Mutations in a nanobody modelled against SH3 domain-binding glutamic acid-rich-like protein 3

The target, SH3 domain-binding glutamic acid-rich-like protein 3, had this sequence: MVIKFYFSSITSNLGIKKHQQRIEMILSSKKYEYESIDIAHDETAKERMRELMGDPKGLPPQLCNDDTYLGGFEEFQDAVDDEKLEAFLKI

The starting nanobody (VHH) had this sequence: QVKLEESGGGLVQAGGSLRLSCAASGSTFSIWYTGWFRQAPGKEREFVADISSSGRKTYYADSVKGRFTIYRDNYKNTVYLQMNSLKPEDTAVYYCNAEIRNEEDEYWGQGTQVTVSS

The site was mostly helical. One stretch of the target supplied the basic K17, K18 and R22, along with H19 and the hydrophobic L14, M25 and I26. Another supplied F73, Q77, V80 and the acidic E74, E75, D78 and D81, with E83 in a loop. Residues are numbered sequentially along each chain, not by an antibody scheme. All structures and binding outcomes here are predictions, with no experimental affinity data behind them. Each variant was built on and compared with the current lead, initially the starting nanobody.

E99L, in CDR3 of the nanobody, gave a large predicted loss. E99 had formed a salt bridge with target K18 and had lain against H19, hydrogen-bonding to it. Leucine can make neither polar interaction, which probably explains why the variant could not be placed reliably on the target.

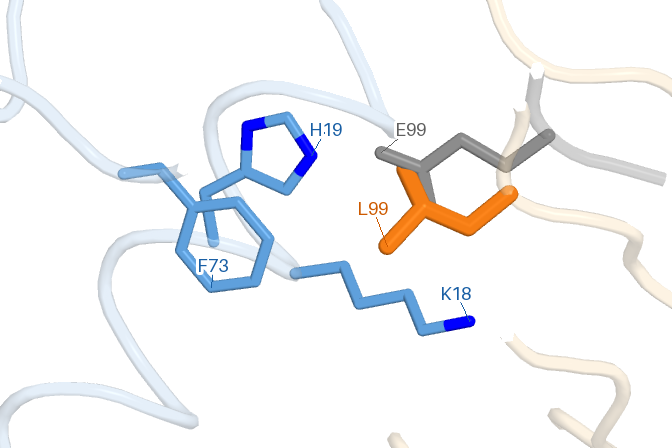
E99L with target K18, H19 and F73; in the close-ups, the old side chain is gray, the new one orange and target residues blue. Throughout, dashed lines are the polar contacts of just the one model drawn; a bond that most other predictions lack is treated as absent in the text.

K57R+D105P outperformed the starting design in silico. In CDR2, K57 had simply rested against target D81, whereas R57 added salt bridges to D81 and E83 and hydrogen bonds to the backbone of V80 and D81. Arginine's broad, charged tip appeared well suited to this acidic edge. Position 105 in CDR3 made no lasting target contact with either residue, although a contribution from proline could not be excluded. This variant became the current lead.

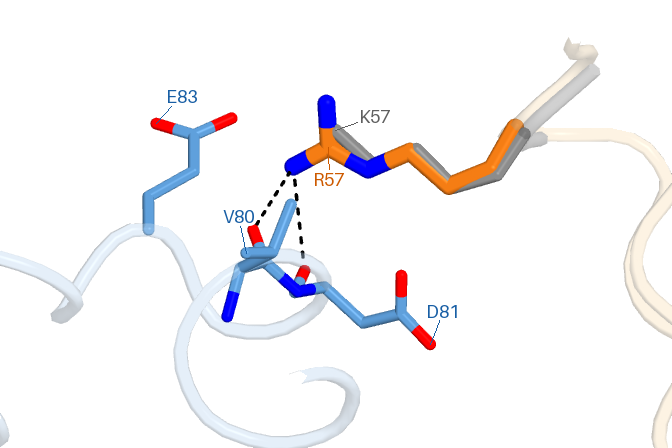
K57R beside target V80, D81 and E83.

With R101G, the nanobody was far less likely to bind, by the model. R101 in CDR3 had lain along target E74 and formed salt bridges with E74 and D78. Glycine removed that side chain and may also have loosened the loop, and no dependable binding arrangement emerged.

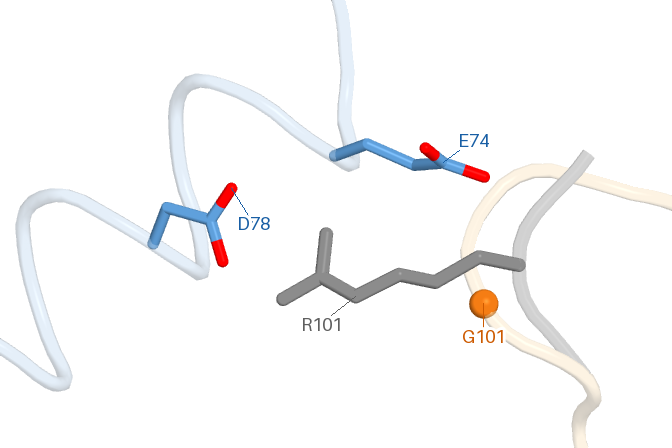
R101G, overlaid on the earlier design's pose, with target E74 and D78.

Y33W+R57Y was predicted to diminish binding sharply. In CDR1, Y33 had sat against target Q77 and hydrogen-bonded to Q77 and D81, while R57 had engaged V80, D81 and E83. Tryptophan added bulk at the first position and tyrosine removed the charge at the second. The modelled complex was too uncertain to show which mattered more.

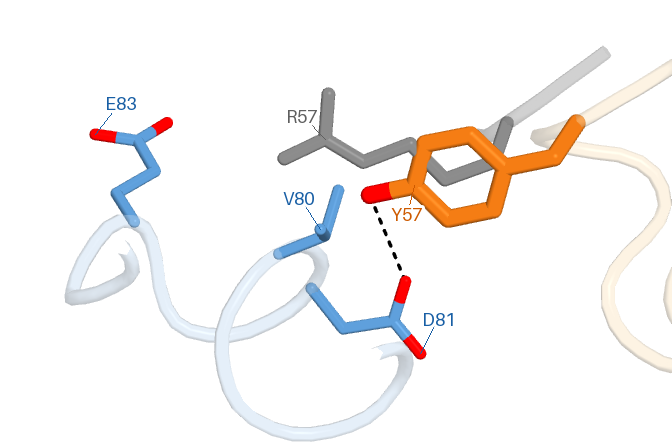
R57Y near target V80, D81 and E83.

N97S+E99M, both in CDR3, underperformed badly in silico and left the placement on the target in doubt. N97 had only grazed target K18, while E99 had bonded to both K18 and H19. Methionine, like leucine, lacks the carboxylate for these interactions, so position 99 was the likelier cause, though N97S was not tested alone.

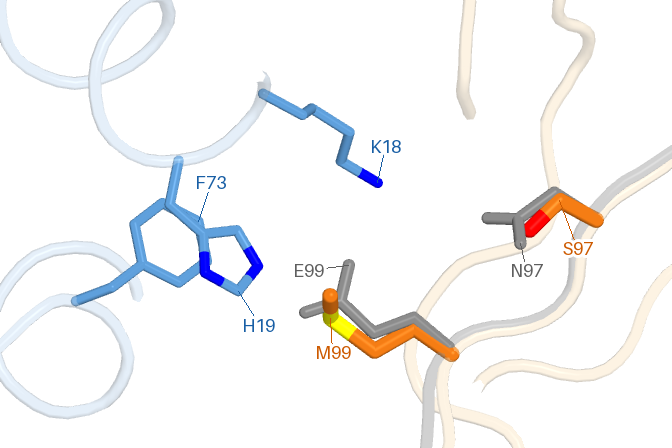
E99M and N97S, overlaid on the earlier design's pose, with target K18, H19 and F73.

D50Q was expected to hurt binding severely. D50 in CDR2 had formed salt bridges with target K18 and R22. Glutamine is polar but longer and uncharged, and the model found no convincing complex with it. Hydrogen-bonding capacity alone seemed a poor substitute for a compact acid facing these basic residues.

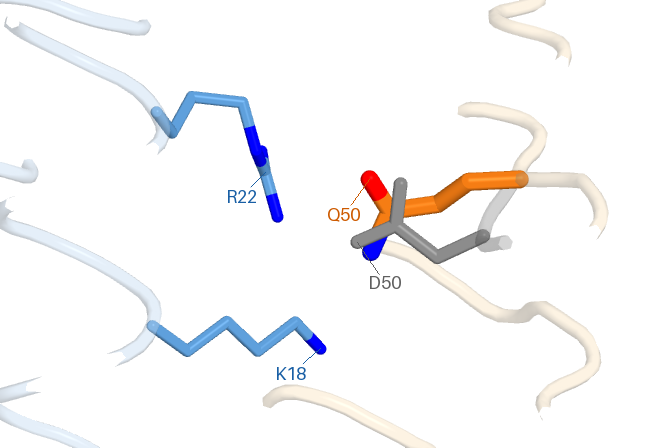
D50Q with target K18 and R22.

A large predicted loss followed N97H+R101T, for which the binding geometry was unresolved. Histidine put a ring where N97 had brushed target K18, and threonine lacked the reach and charge that had linked R101 to target E74 and D78. The result agreed with R101G, but the histidine may have contributed.

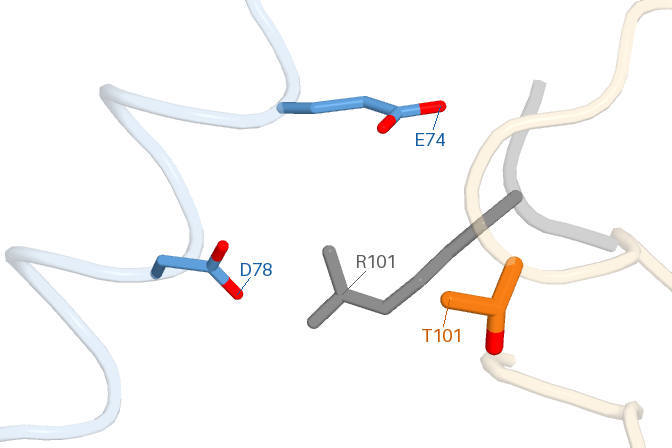
R101T, overlaid on the earlier design's pose, with target E74 and D78.

E99L, now made in the lead carrying K57R+D105P, again left the nanobody far less likely to bind, by the model. No reliable complex was obtained. The added contacts at R57 apparently could not make up for losing the bonds from E99 to target K18 and H19.

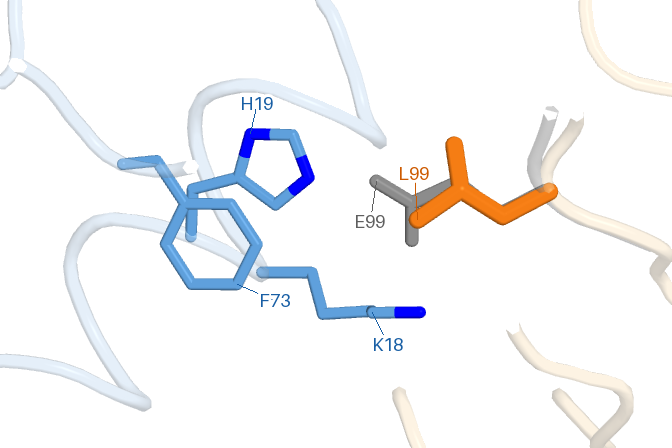
E99L, overlaid on the earlier design's pose, with target K18, H19 and F73.

Y33R underperformed the current lead in silico. Arginine stayed against target Q77 and replaced tyrosine's hydrogen bonds with a salt bridge to D81, but it also brought a positive charge close to target R22. Elsewhere, nanobody D50 lost its salt bridge to K18, and framework residues R45 and F47 lost contact with L14 and K18, respectively. New hydrogen bonds from nanobody Y59 to D81 and from N97 to K18 did not compensate. Repulsion from R22 may have unsettled the wider interface.

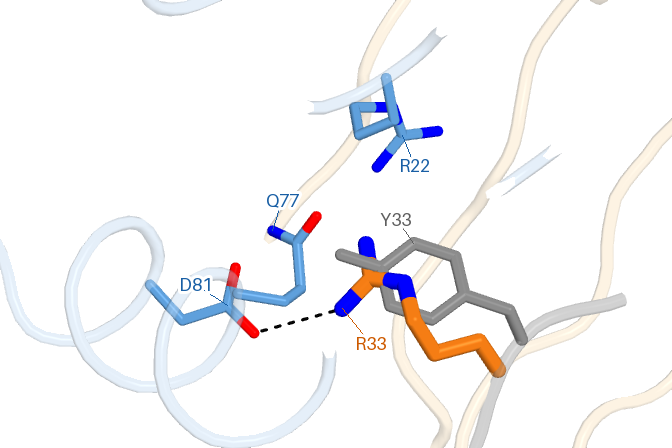
Y33R among target R22, Q77 and D81.

D50K+Y59K, both in CDR2, was predicted to diminish binding greatly, and the variant had no well-defined position on the target. D50K reversed the charge facing target K18 and R22. Y59K removed a ring that had rested on R22, M25 and I26, along with its hydrogen bond to Q77. Both put lysine near basic target residues, so either could have been damaging.

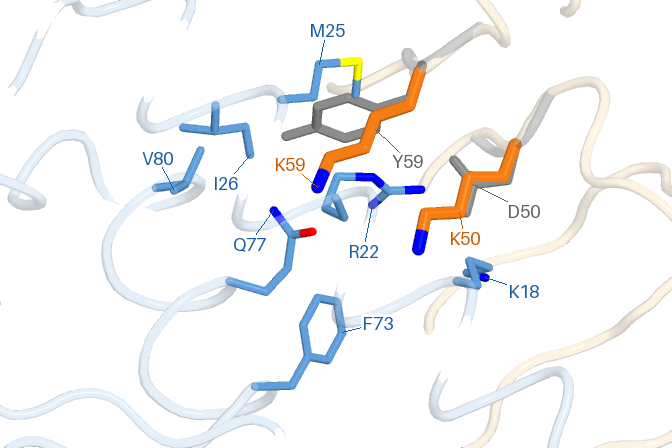
Y59K and D50K, overlaid on the earlier design's pose, with target K18, R22, M25, I26, F73, Q77 and V80.

T28I+N102R produced a predicted gain. Position 28 in CDR1 had no persistent target contact before or after, and R102 in CDR3 kept the backbone hydrogen bond that N102 had made to target E74. The contacts therefore did not explain the gain. Extra positive charge near the acidic helix may have helped, but neither mutation was tested alone. Both were carried into the new lead.

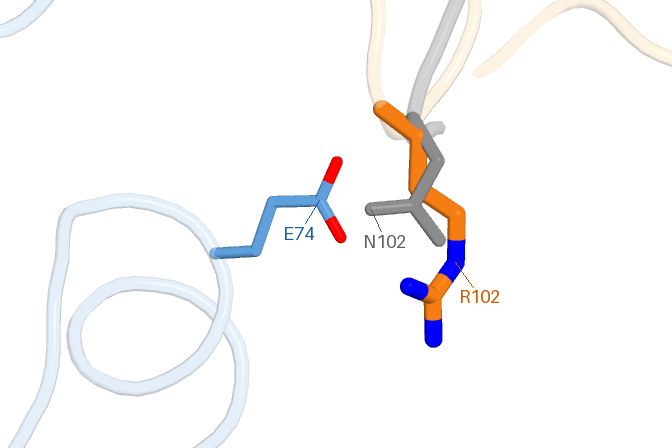
N102R next to target E74.

D50E+Y59F was expected to hurt binding badly, despite the conservative chemistry of both mutations. Glutamate kept the charge that had paired D50 with target K18 and R22 but lengthened the side chain. Phenylalanine kept the ring that had met R22, I26 and Q77 but lacked the hydroxyl for hydrogen bonding to Q77. Precise geometry may matter here, though the uncertain complex left the two effects unseparated.

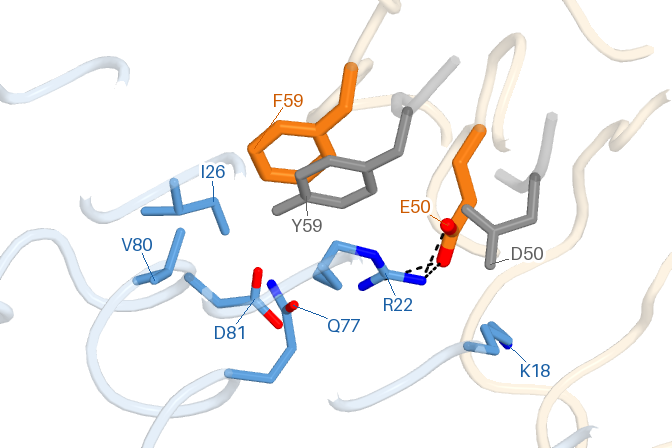
Y59F and D50E with target K18, R22, I26, Q77, V80 and D81.

E99P fell far short of the current lead in silico and could not be positioned with any certainty. Proline may have constrained CDR3, but the simpler explanation was the one shared with leucine and methionine: none could replace glutamate's bonds to target K18 and H19.

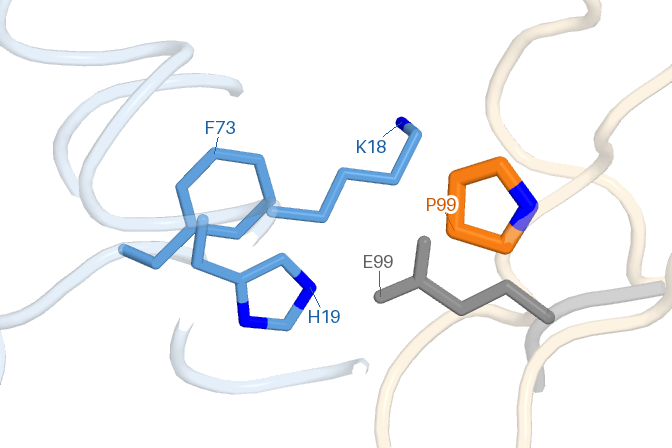
E99P with target K18, H19 and F73.

D50Q, repeated in the lead that now included T28I+N102R, once more gave a large predicted loss. The model again settled on no clear complex, supporting the inference that the salt bridges from D50 to target K18 and R22 were central to the interface.

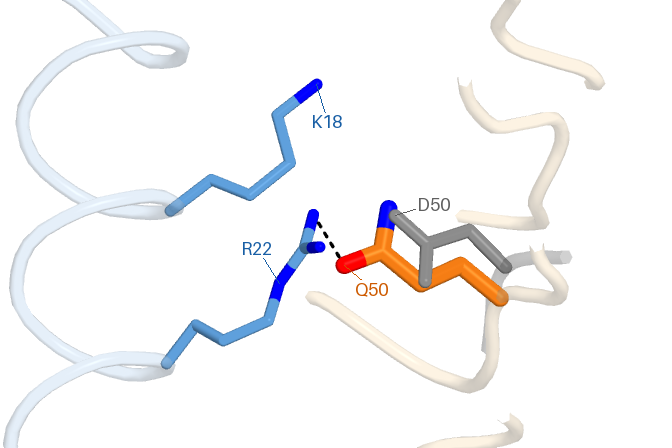
D50Q near target K18 and R22.

F29S+W32Y, both in CDR1, left predicted binding essentially unchanged. Position 29 had no stable target contact in either form. W32 had lain against target F73, E74 and Q77. The smaller Y32 lost F73 but kept the other contacts and added hydrogen bonds to D78 and the backbone of E74. Polar bonds may have offset the lost aromatic contact. The current lead was retained.

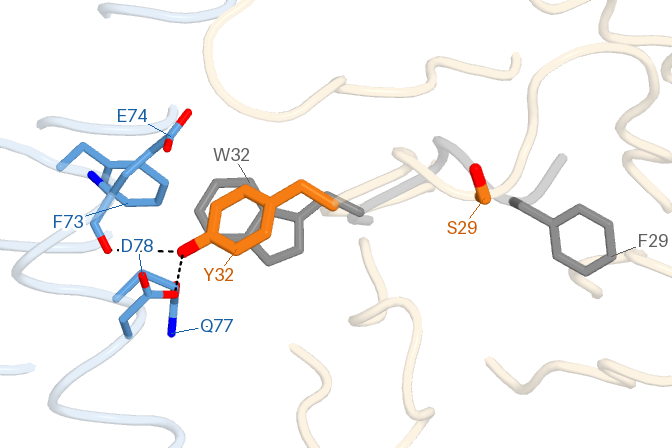
W32Y and F29S with target F73, E74, Q77 and D78.

R57Q+R101Y made the nanobody less likely to bind, by the model. Q57 only skimmed target V80 and D81, where arginine had made backbone hydrogen bonds and a salt bridge to D81. Y101 leaned on target D78 and hydrogen-bonded to it, but the salt bridges to E74 and D78 were gone. Weaker charge pairing with the acidic helix was a plausible cause, with each mutation's share unknown.

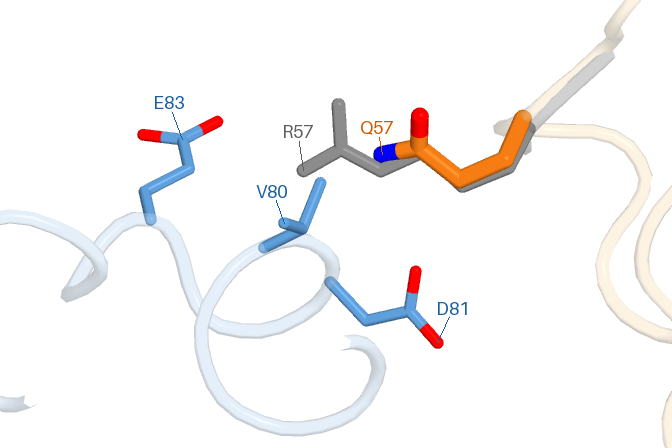
R57Q beside target V80, D81 and E83.

Y33F was predicted to boost binding. The ring stayed against target Q77 while the hydrogen bond to that residue disappeared, and nanobody R101 gained close contact with target E74. The hydroxyl was evidently dispensable, and removing it may have let the interface settle more closely. Together with the arginine and tryptophan variants, this suggested a preference for a neutral ring of modest size. The variant became the current lead.

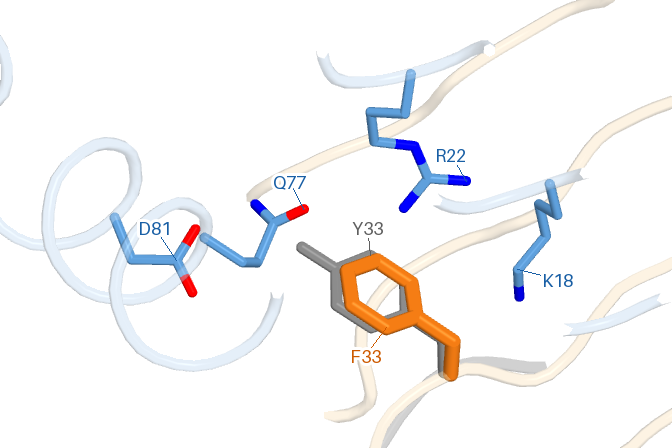
Y33F with target K18, R22, Q77 and D81.

S54N+R102G performed about as well as the current lead in silico. Position 54 in CDR2 made no sustained target contact with either residue. In this lead, R102 lay against target E74 and formed salt bridges with E74 and E75. Glycine gave these up but preserved the backbone hydrogen bond to E74. The side chain thus seemed to add little, unless S54N masked its loss. Neither mutation was kept.

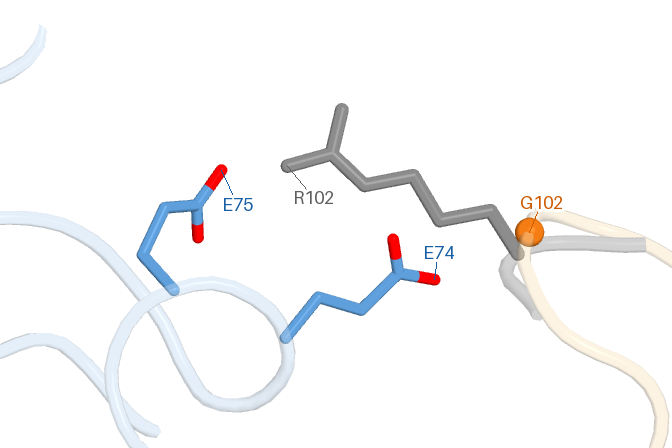
R102G with target E74 and E75.

The best design overall carried T28I+Y33F+K57R+N102R+D105P. It had a confidently modelled interface and was far more likely to bind than the starting nanobody, by the model. Its sequence was: QVKLEESGGGLVQAGGSLRLSCAASGSIFSIWFTGWFRQAPGKEREFVADISSSGRRTYYADSVKGRFTIYRDNYKNTVYLQMNSLKPEDTAVYYCNAEIRREEPEYWGQGTQVTVSS

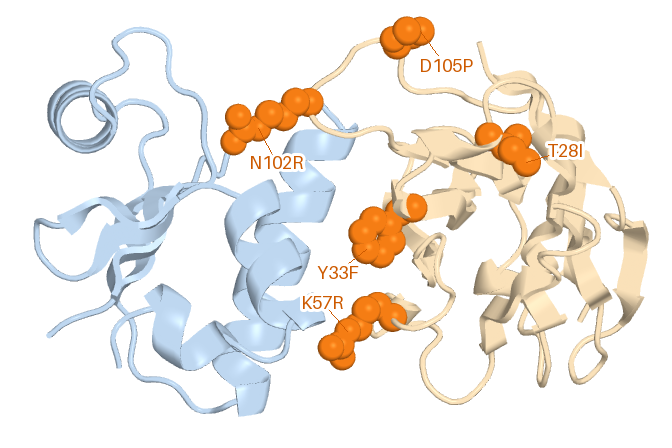
The whole final complex, with the target pale blue, the nanobody pale orange and side chains that differ from the start shown as orange spheres.

Overall, the predictions favored a binder that matched the charges on both sides of the site. Against the target's basic side, they favored aspartate at nanobody position 50 for K18 and R22, and glutamate at 99 for K18 and H19. Against the acidic side, they favored arginine at 101 for E74 and D78 and, on evidence from paired mutations, arginine at 57 for D81 and the nearby backbone. At 102, the backbone hydrogen bond to E74 persisted with every residue tried, and the side chain appeared less important.

Between these charged groups, the predictions favored aromatic residues: phenylalanine at 33 against target Q77, tryptophan or tyrosine at 32 near E74 and Q77, and tyrosine at 59 over R22, M25 and I26, although 59 was never varied alone. Framework residues F37, E44, R45, F47 and W108 met target L14, K17 and K18 but went untested. The changes to avoid, by the model, were removing the charge at 50, 99 or 101, placing a positive charge near target R22, and assuming that conservative replacements at 50 and 59 together would be harmless.